# Nanobody designs against 5-formyltetrahydrofolate cyclo-ligase

The target is 5-formyltetrahydrofolate cyclo-ligase from Pectinatus.

Target sequence: MQNKKELRRMMLSSRRSLSSNERNIYSQSITANLINSNIYKEAAHIMAYAAMPDEVQTNMLLEKILADGKTLCIPYITDLKQGLMQAAIIKNINDLVIGTSNILTVSDNNKHYLAPEKLDLIIVPGVAFTPDKYRLGMGGGFYDRFLPQAFNAVYAGIFFSLQQVKTLPLDATDVPLDIIFTENHIWE

Starting nanobody, numbered sequentially: QVQLQESGGGLVQAGGSLRLSCAASGTDISRQTMGWYRQAPGKEREFVAAINRREFTYYADSVKGRFTISRDNAKNTVYLQMNSLKPEDTAVYYCAVRRPRRRNRGARRYWGQGTQVTVSS

Structure prediction before any mutation:
Amino acid sequence: MQNKKELRRMMLSSRRSLSSNERNIYSQSITANLINSNIYKEAAHIMAYAAMPDEVQTNMLLEKILADGKTLCIPYITDLKQGLMQAAIIKNINDLVIGTSNILTVSDNNKHYLAPEKLDLIIVPGVAFTPDKYRLGMGGGFYDRFLPQAFNAVYAGIFFSLQQVKTLPLDATDVPLDIIFTENHIWE
Amino acid sequence: QVQLQESGGGLVQAGGSLRLSCAASGTDISRQTMGWYRQAPGKEREFVAAINRREFTYYADSVKGRFTISRDNAKNTVYLQMNSLKPEDTAVYYCAVRRPRRRNRGARRYWGQGTQVTVSS
Repeated sequence: MQNKKELRRMMLSSRRSLSSNERNIYSQSITANLINSNIYKEAAHIMAYAAMPDEVQTNMLLEKILADGKTLCIPYITDLKQGLMQAAIIKNINDLVIGTSNILTVSDNNKHYLAPEKLDLIIVPGVAFTPDKYRLGMGGGFYDRFLPQAFNAVYAGIFFSLQQVKTLPLDATDVPLDIIFTENHIWE
Repeated sequence: QVQLQESGGGLVQAGGSLRLSCAASGTDISRQTMGWYRQAPGKEREFVAAINRREFTYYADSVKGRFTISRDNAKNTVYLQMNSLKPEDTAVYYCAVRRPRRRNRGARRYWGQGTQVTVSS
């Protein structure tokens, strides 16, 4: 089994091989699978990330959450070295700014946090996943530290199907997901 | 029916120690994520510690290095060893279980009734 650093490198290369058009089409399919699910329909308070260019794209999802009258939270990094973040409420997509680690998030002056136990659904990114719903992240441990705080939420991963692997080298820190959406399958 | 019963709370001086226990029935804790949460009066319930089915442990930053979560699968019991207690640790402490999602419906989260911990200065 490869170590996590080597696997990240390989899987990031694989993910980057998608054309922009393929990425958009697959991201639309993933979004459709998610928004048509009962876990989405029943959720009132949703945390979802603003995608980097090579990730599953979330702009349609973020807009849909707000259009449905749900509370949208964006990850806000509070301590980069310790891998800590909070769920920051955002009411308008146009209020996103570039923050820590070049991710889109809320401005430092305008942040309002939602307590993690109030979240109903958390959309989790990653570089690889297994059918038993473990993921490989970027190595900062942000979601692995955040997810246990959000006891009531459904932990939903969104991945391109090519990000599937048979096994992952699991650290003691790894938190499993509840469900994974890809463009062609839902892992429950 | 899943039931969680916390014990071991009480009054303790700052700098002291307590060990909380959570006896579970109706579920096999060796297959679950188990956690401890706490709620001070007038505050939101907050995460303290968790242990997954592979024995990995997670801690809130405020308790890291002072608290240790562990479990005894034979006794179906989860523990929270709390050392170097501070007045800020005063809260009702709740045990919780988070069961894995299955294809079919079913309750996936359960809470205990809580045990009071009071740390005096």

Every structure and binding outcome here is computed; nothing comes from measurement.

## R98Y

Problem: In CDR3, R98 packs against target F151 and Y155, hydrogen-bonds to the A153 backbone and forms a salt bridge with D178. Can tyrosine stand in?

Solution: The swap is predicted to impair binding, and no reliable pose emerges. Tyrosine offers packing surface but no positive charge, so losing the salt bridge is a plausible cause. The start remains the working design.

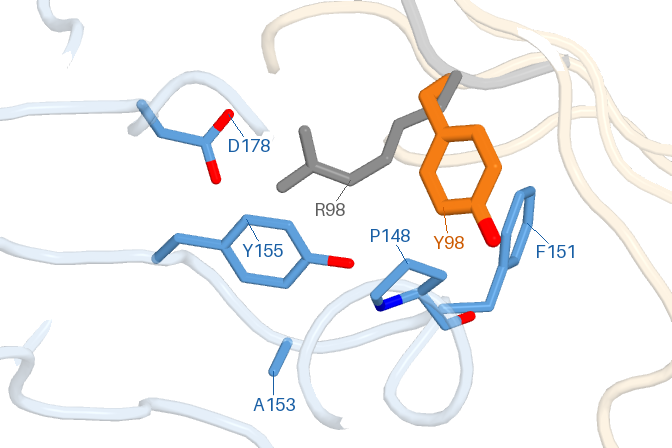
R98Y laid onto the earlier pose near target F151, Y155 and D178, with the old side chain gray, the new one orange and target residues blue. Each close-up shows one of several predicted models, with close polar atoms joined by dashes; the discussion ignores those that don't recur across predictions.

## R54H/R101N/Y110L

Problem: R54 in CDR2 rests on target L170. In CDR3, R101 has no steady partner and Y110 grazes target F151. What happens when all three change?

Solution: Predicted affinity decreases, and the swaps are dropped. Histidine may lack the reach of R54, but without a dependable pose no single swap can be blamed.

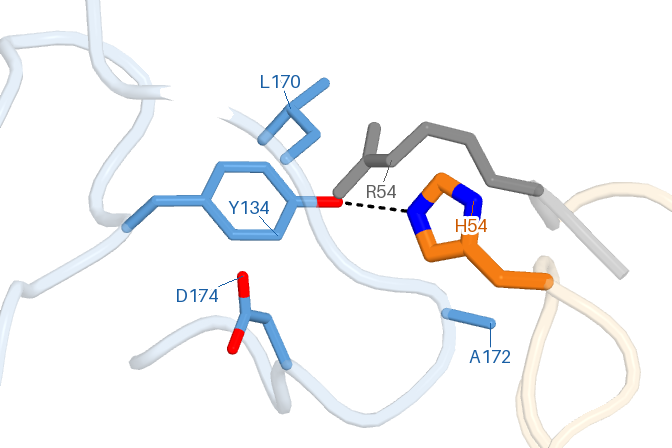
R54H near target Y134, L170, A172 and D174.

## F56M/A96Y/R101W/R109L

Problem: F56 in CDR2 lies against target A172 and T173. In CDR3, A96 touches target F151 and R101 is free, while R109 packs on target F151 and N152, bonds to the F151 and A153 backbone and pairs with D178. How does this more hydrophobic set fare?

Solution: It is less likely to bind, by the model, and is set aside. Its placement is uncertain, though tyrosine at 96 could crowd target F151.

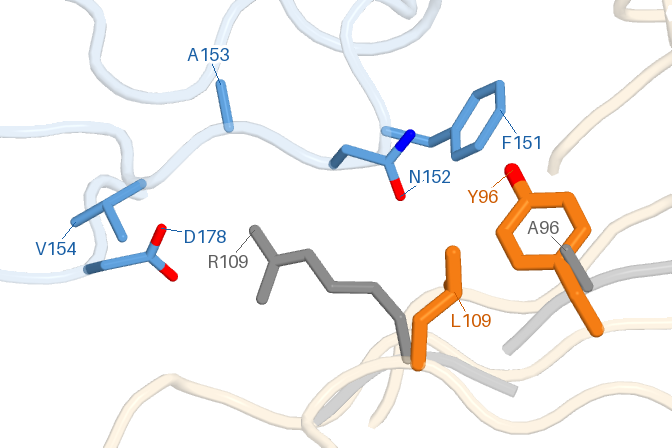
R109L and A96Y near target F151, N152 and D178.

## Y58V/G106L/R109G

Problem: Y58 in CDR2 packs against target P148 and V175 and bonds to the T173 backbone. G106 in CDR3 has no lasting contact, and R109 engages target F151, N152, A153 and D178. What follows from shrinking two side chains and enlarging one?

Solution: Predicted affinity increases greatly, and this becomes the working design. V58 keeps only target P148, L106 finds no steady partner, and G109 just brushes target F151 and N152. Elsewhere, binder Y37 bonds to the target Q149 backbone and binder A50 meets target F151. Removing bulk may let the nanobody settle better, although no swap is isolated.

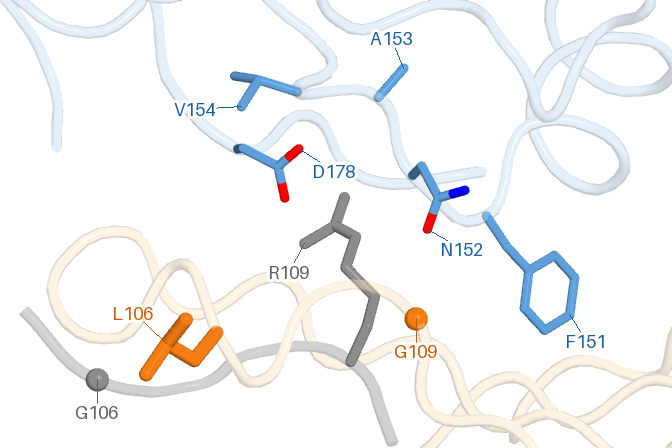
R109G and G106L near target F151, N152 and D178.

## A50Y/F56Q/R108Q/G109Y

Problem: In CDR2, A50 touches target F151 and F56 covers target A172 and T173. R108 and G109 only skim target F151 and N152. Do two tyrosines and two glutamines suit these sites?

Solution: This design is predicted to bind far more weakly and is discarded. Y50 reaches target D144, R145 and P148, and Y109 packs on target F151, but neither glutamine holds a contact. The pose shifts, and binder Y37 loses target E117 and Q149 while bonding to the P148 backbone. The added rings may push the nanobody out of its seat.

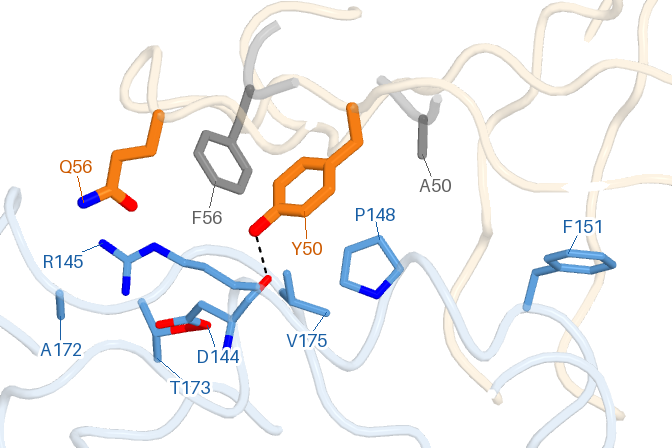
A50Y and F56Q near target D144, P148, F151 and T173.

## F56W/R102S/R105K

Problem: F56 packs against target A172 and T173. In CDR3, R102 has no stable partner and R105 grazes target I39 and E42. What does a larger ring do alongside two loop swaps?

Solution: Binding is predicted to weaken, so the working design stands. W56 adds target D144 and R145, binder L106 meets target V154, and S102 and K105 make no steady contact. These contacts do not explain the decline.

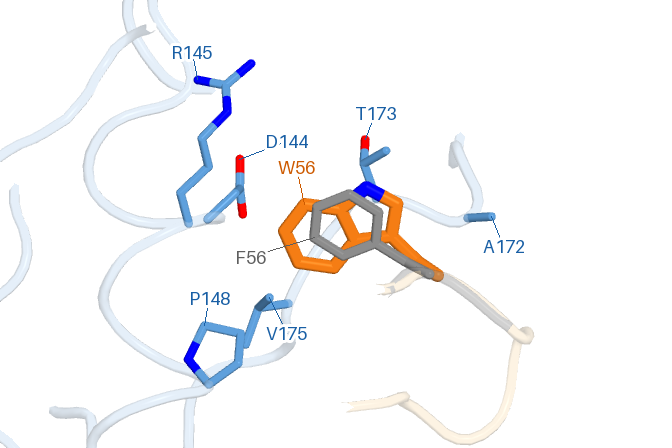
F56W near target D144, R145, A172 and T173.

## A107R

Problem: A107 in CDR3 makes no steady contact with the target. What does a long, positive side chain do here?

Solution: The design is predicted to bind more tightly and becomes the working design. R107 forms a salt bridge with target D120 and packs against N152. Binder R108 gains a backbone bond to target N152 and a salt bridge with D178, and binder W111 meets target E117. Reaching the aspartate probably anchors this stretch of loop.

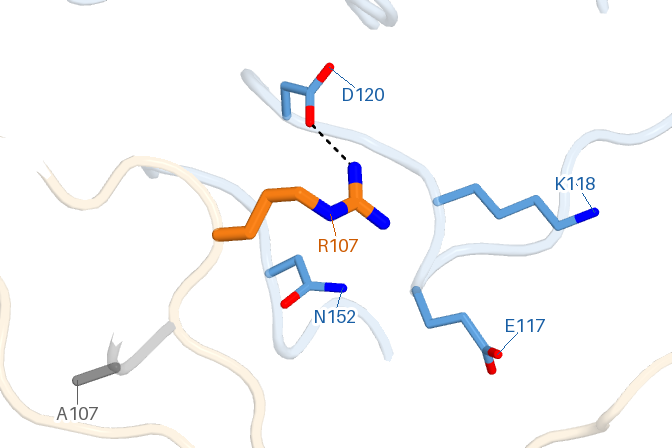
A107R near target D120 and N152, with the old binder laid onto the new pose.

## F56Y/R101F/R108L

Problem: F56 touches target T173, and R101 lightly brushes target I39, D178, I179 and E188. R108 bonds backbone to backbone with target N152 and pairs with D178. What comes of adding a hydroxyl and removing two charges?

Solution: By the model, this design is much less likely to bind, and it is not kept. No trustworthy pose results. Losing two arginines beside acidic target residues may be responsible.

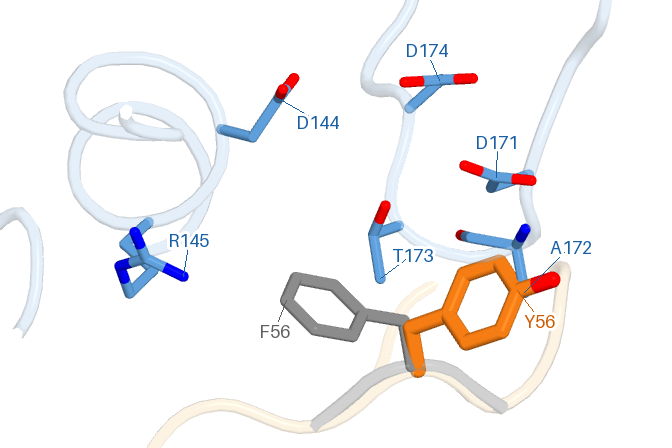
F56Y laid onto the earlier pose near target A172, T173 and D174.

## R53T/F56Y/R99L/R108L

Problem: Neither R53 in CDR2 nor R99 in CDR3 holds the target steadily. F56 still touches target T173, and R108 engages target N152 and D178. How do F56Y and R108L fare in this company?

Solution: The set is predicted to improve binding, and all four swaps enter the working design. Y56 packs on target A172 and T173, L108 keeps the backbone bond without the salt bridge, and T53 and L99 stay free. Binder R101 now packs against target V154. The shared swaps are tolerated here, which casts suspicion on R101F in the previous design, unless R53T and R99L compensate.

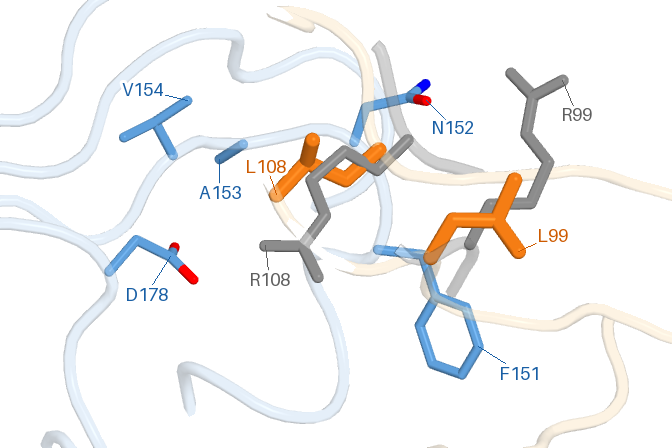
R108L and R99L near target N152, V154 and D178.

## M34V/Y56R/A96V/R107T

Problem: M34 in CDR1 grazes target F151, and A96 packs against it. Y56 covers target A172 and T173, while R107 engages target D120 and N152. What results from moving an arginine from CDR3 to CDR2 and adding two valines?

Solution: Predicted affinity decreases sharply, and the swaps are rejected. R56 pairs with target D174, but T107 keeps only target N152. The valines retain the old contacts, while binder W111 loses target F151 and binder N52 loses target A172. The new salt bridge and new hydrogen bonds from binder R54 and W111 apparently cannot offset the losses.

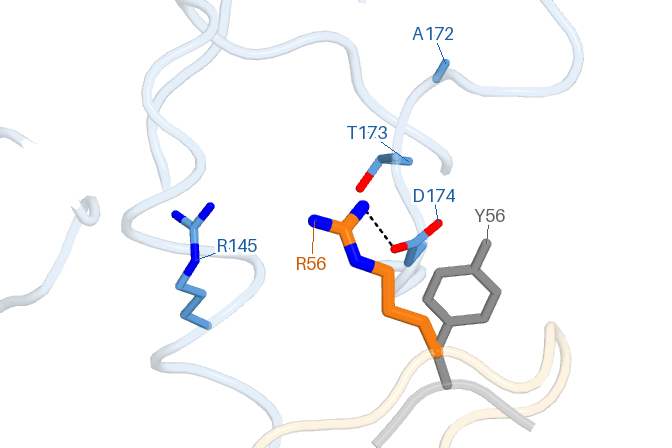
Y56R near target A172, T173 and D174.

## A50K/Y56G/R107L/G109R

Problem: A50 packs against target P148 and F151, Y56 against target A172 and T173, and R107 pairs with target D120. G109 makes backbone bonds to target F151 and N152. What happens when arginine returns to 109 amid these swaps?

Solution: The design is predicted to bind much more weakly and is left behind, with no convincing pose. Likely costs include a lysine against nonpolar rings, crowding at 109 and the missing salt bridge at 107.

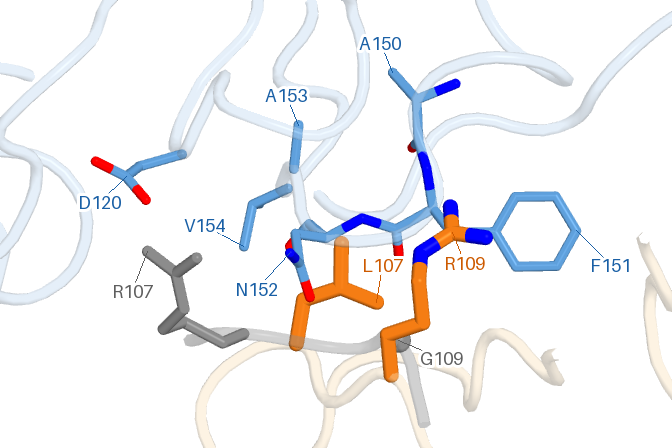
R107L and G109R laid onto the earlier pose near target D120, F151 and N152.

## A50G/R101E/G109L

Problem: A50 touches target P148 and F151, and G109 bonds to target F151 and N152. R101 packs on target V154 and forms a salt bridge with E188. How does a charge reversal fare with two size changes?

Solution: The swaps are predicted to impair binding severely, leaving the working design unchanged. The pose is unresolved. Target E188 could repel E101, and leucine may not fit where glycine lies close to the target.

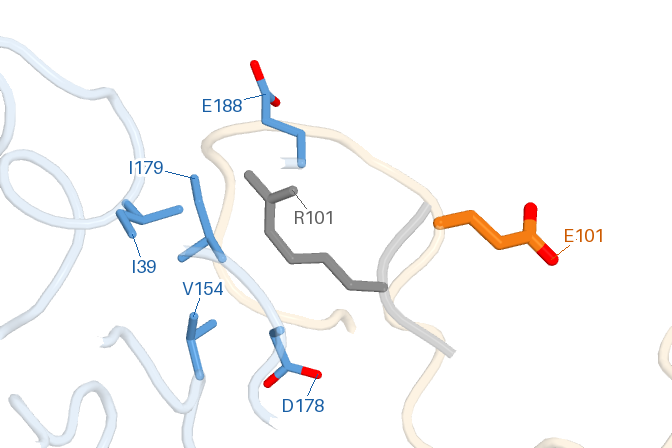
R101E near target V154, D178 and E188.

## T33A/G35P/R98P

Problem: In CDR1, T33 packs on target F151 and G35 grazes it. R98 engages target F151, A153, Y155 and D178. Can these sites take an alanine and two prolines?

Solution: This design is far less likely to bind, by the model, and is dropped. It has no credible pose. P98 cannot supply arginine's polar bonds, and either proline could distort the nanobody's backbone.

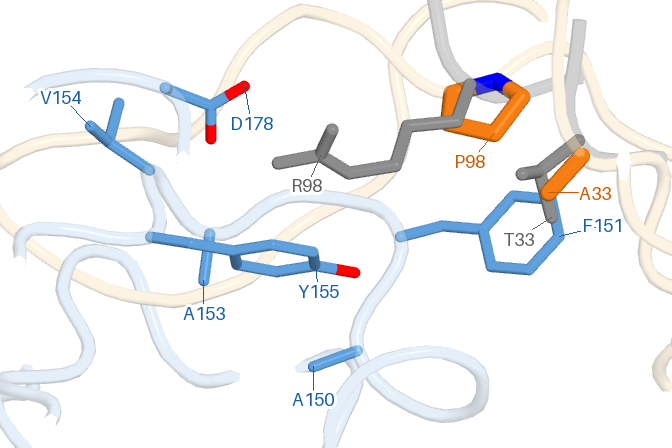
R98P and T33A laid onto the earlier pose near target F151, Y155 and D178.

## V58Y

Problem: V58 rests against target P148. What does restoring the original tyrosine do?

Solution: Predicted affinity is essentially unchanged, and the working design keeps valine. Y58 also packs on target P148, and binder L108 picks up target V154. Either residue seems to serve, which hints that the earlier large gain owes more to G106L or R109G.

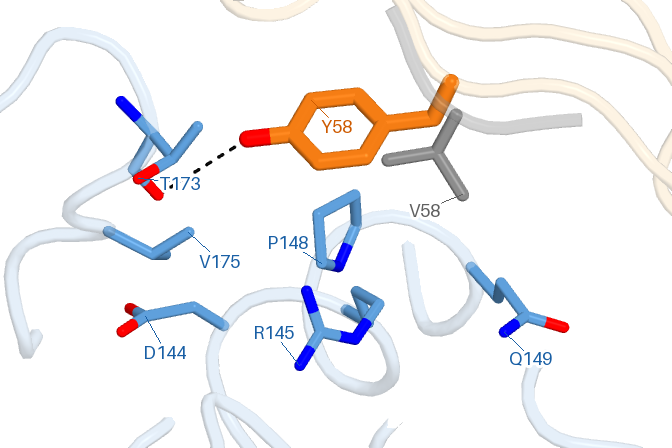
V58Y near target P148, T173 and V175.

## A50Y/N52Y/V97L/G109H

Problem: In CDR2, A50 touches target P148 and F151, and N52 bonds to the target A172 backbone. In CDR3, V97 skims target F151 and G109 bonds to target F151 and N152. Is there room for four larger residues?

Solution: A steep decrease in predicted affinity keeps these swaps out. No pose can be trusted, but crowding around target F151 would fit the earlier designs that enlarge 50 and 109 together.

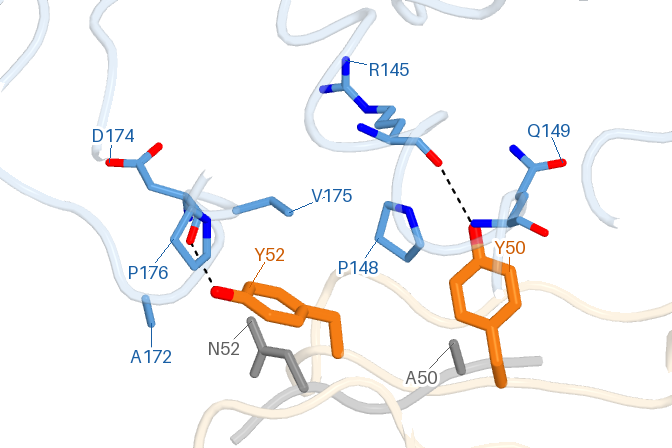
N52Y and A50Y near target P148, A172 and D174.

## R54P

Problem: R54 hydrogen-bonds to target Y134 and to the backbone of A172 and D174, and packs against A172. What does proline do in this CDR2 loop?

Solution: This lone swap is predicted to impair binding greatly and is not adopted. P54 keeps only the packing, and binder N52 loses its bond to target A172. New packing by binder T33, Y56 and V58 apparently cannot replace these hydrogen bonds, and proline may also reshape the loop.

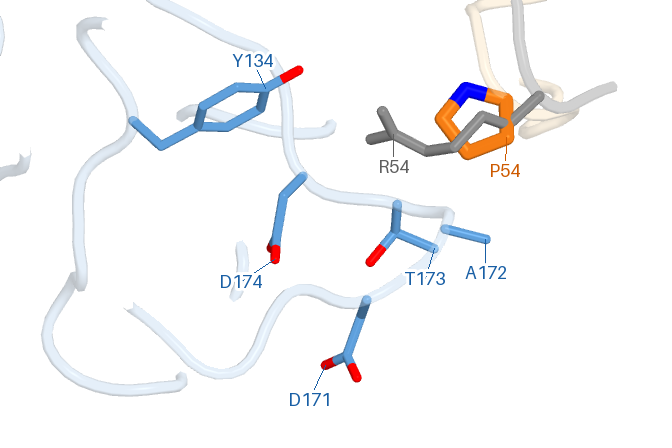
R54P near target Y134, A172 and D174.

## What the target wants

The best design overall carries R53T/F56Y/Y58V/R99L/G106L/A107R/R108L/R109G. It has a confidently modelled interface and is predicted to bind far more tightly than the start.

Final sequence: QVQLQESGGGLVQAGGSLRLSCAASGTDISRQTMGWYRQAPGKEREFVAAINTREYTVYADSVKGRFTISRDNAKNTVYLQMNSLKPEDTAVYYCAVRLPRRRNRLRLGYWGQGTQVTVSS

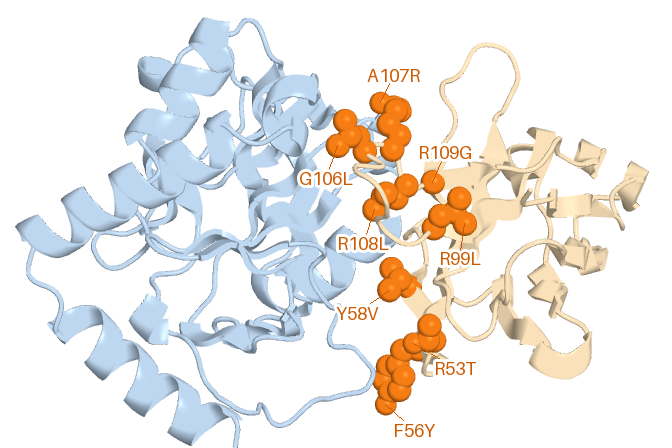
The final complex, with the target pale blue, the binder pale orange and side chains that differ from the start as orange spheres.

The predictions favor a close fit around target F151, built from binder T33, Y37, A50, A96, R98 and W111. Small residues appear to suit 50 and 96, and glycine at 109 lies close enough for backbone bonds to target F151 and N152, though this evidence comes from combined swaps.

They also favor arginines with specific partners: R54 for hydrogen bonds to target Y134, A172 and D174, R98 for target D178, and R107 for target D120. Single swaps support all three, while R101, paired with target E188, has less direct support. Binder 56 does well with phenylalanine or tyrosine against target A172 and T173, 58 accepts valine or tyrosine, and 108 can bond through its backbone without a charge.

The predictions argue against bulk beside target F151, proline at 54 or 98, and removing or reversing the charges that anchor CDR3.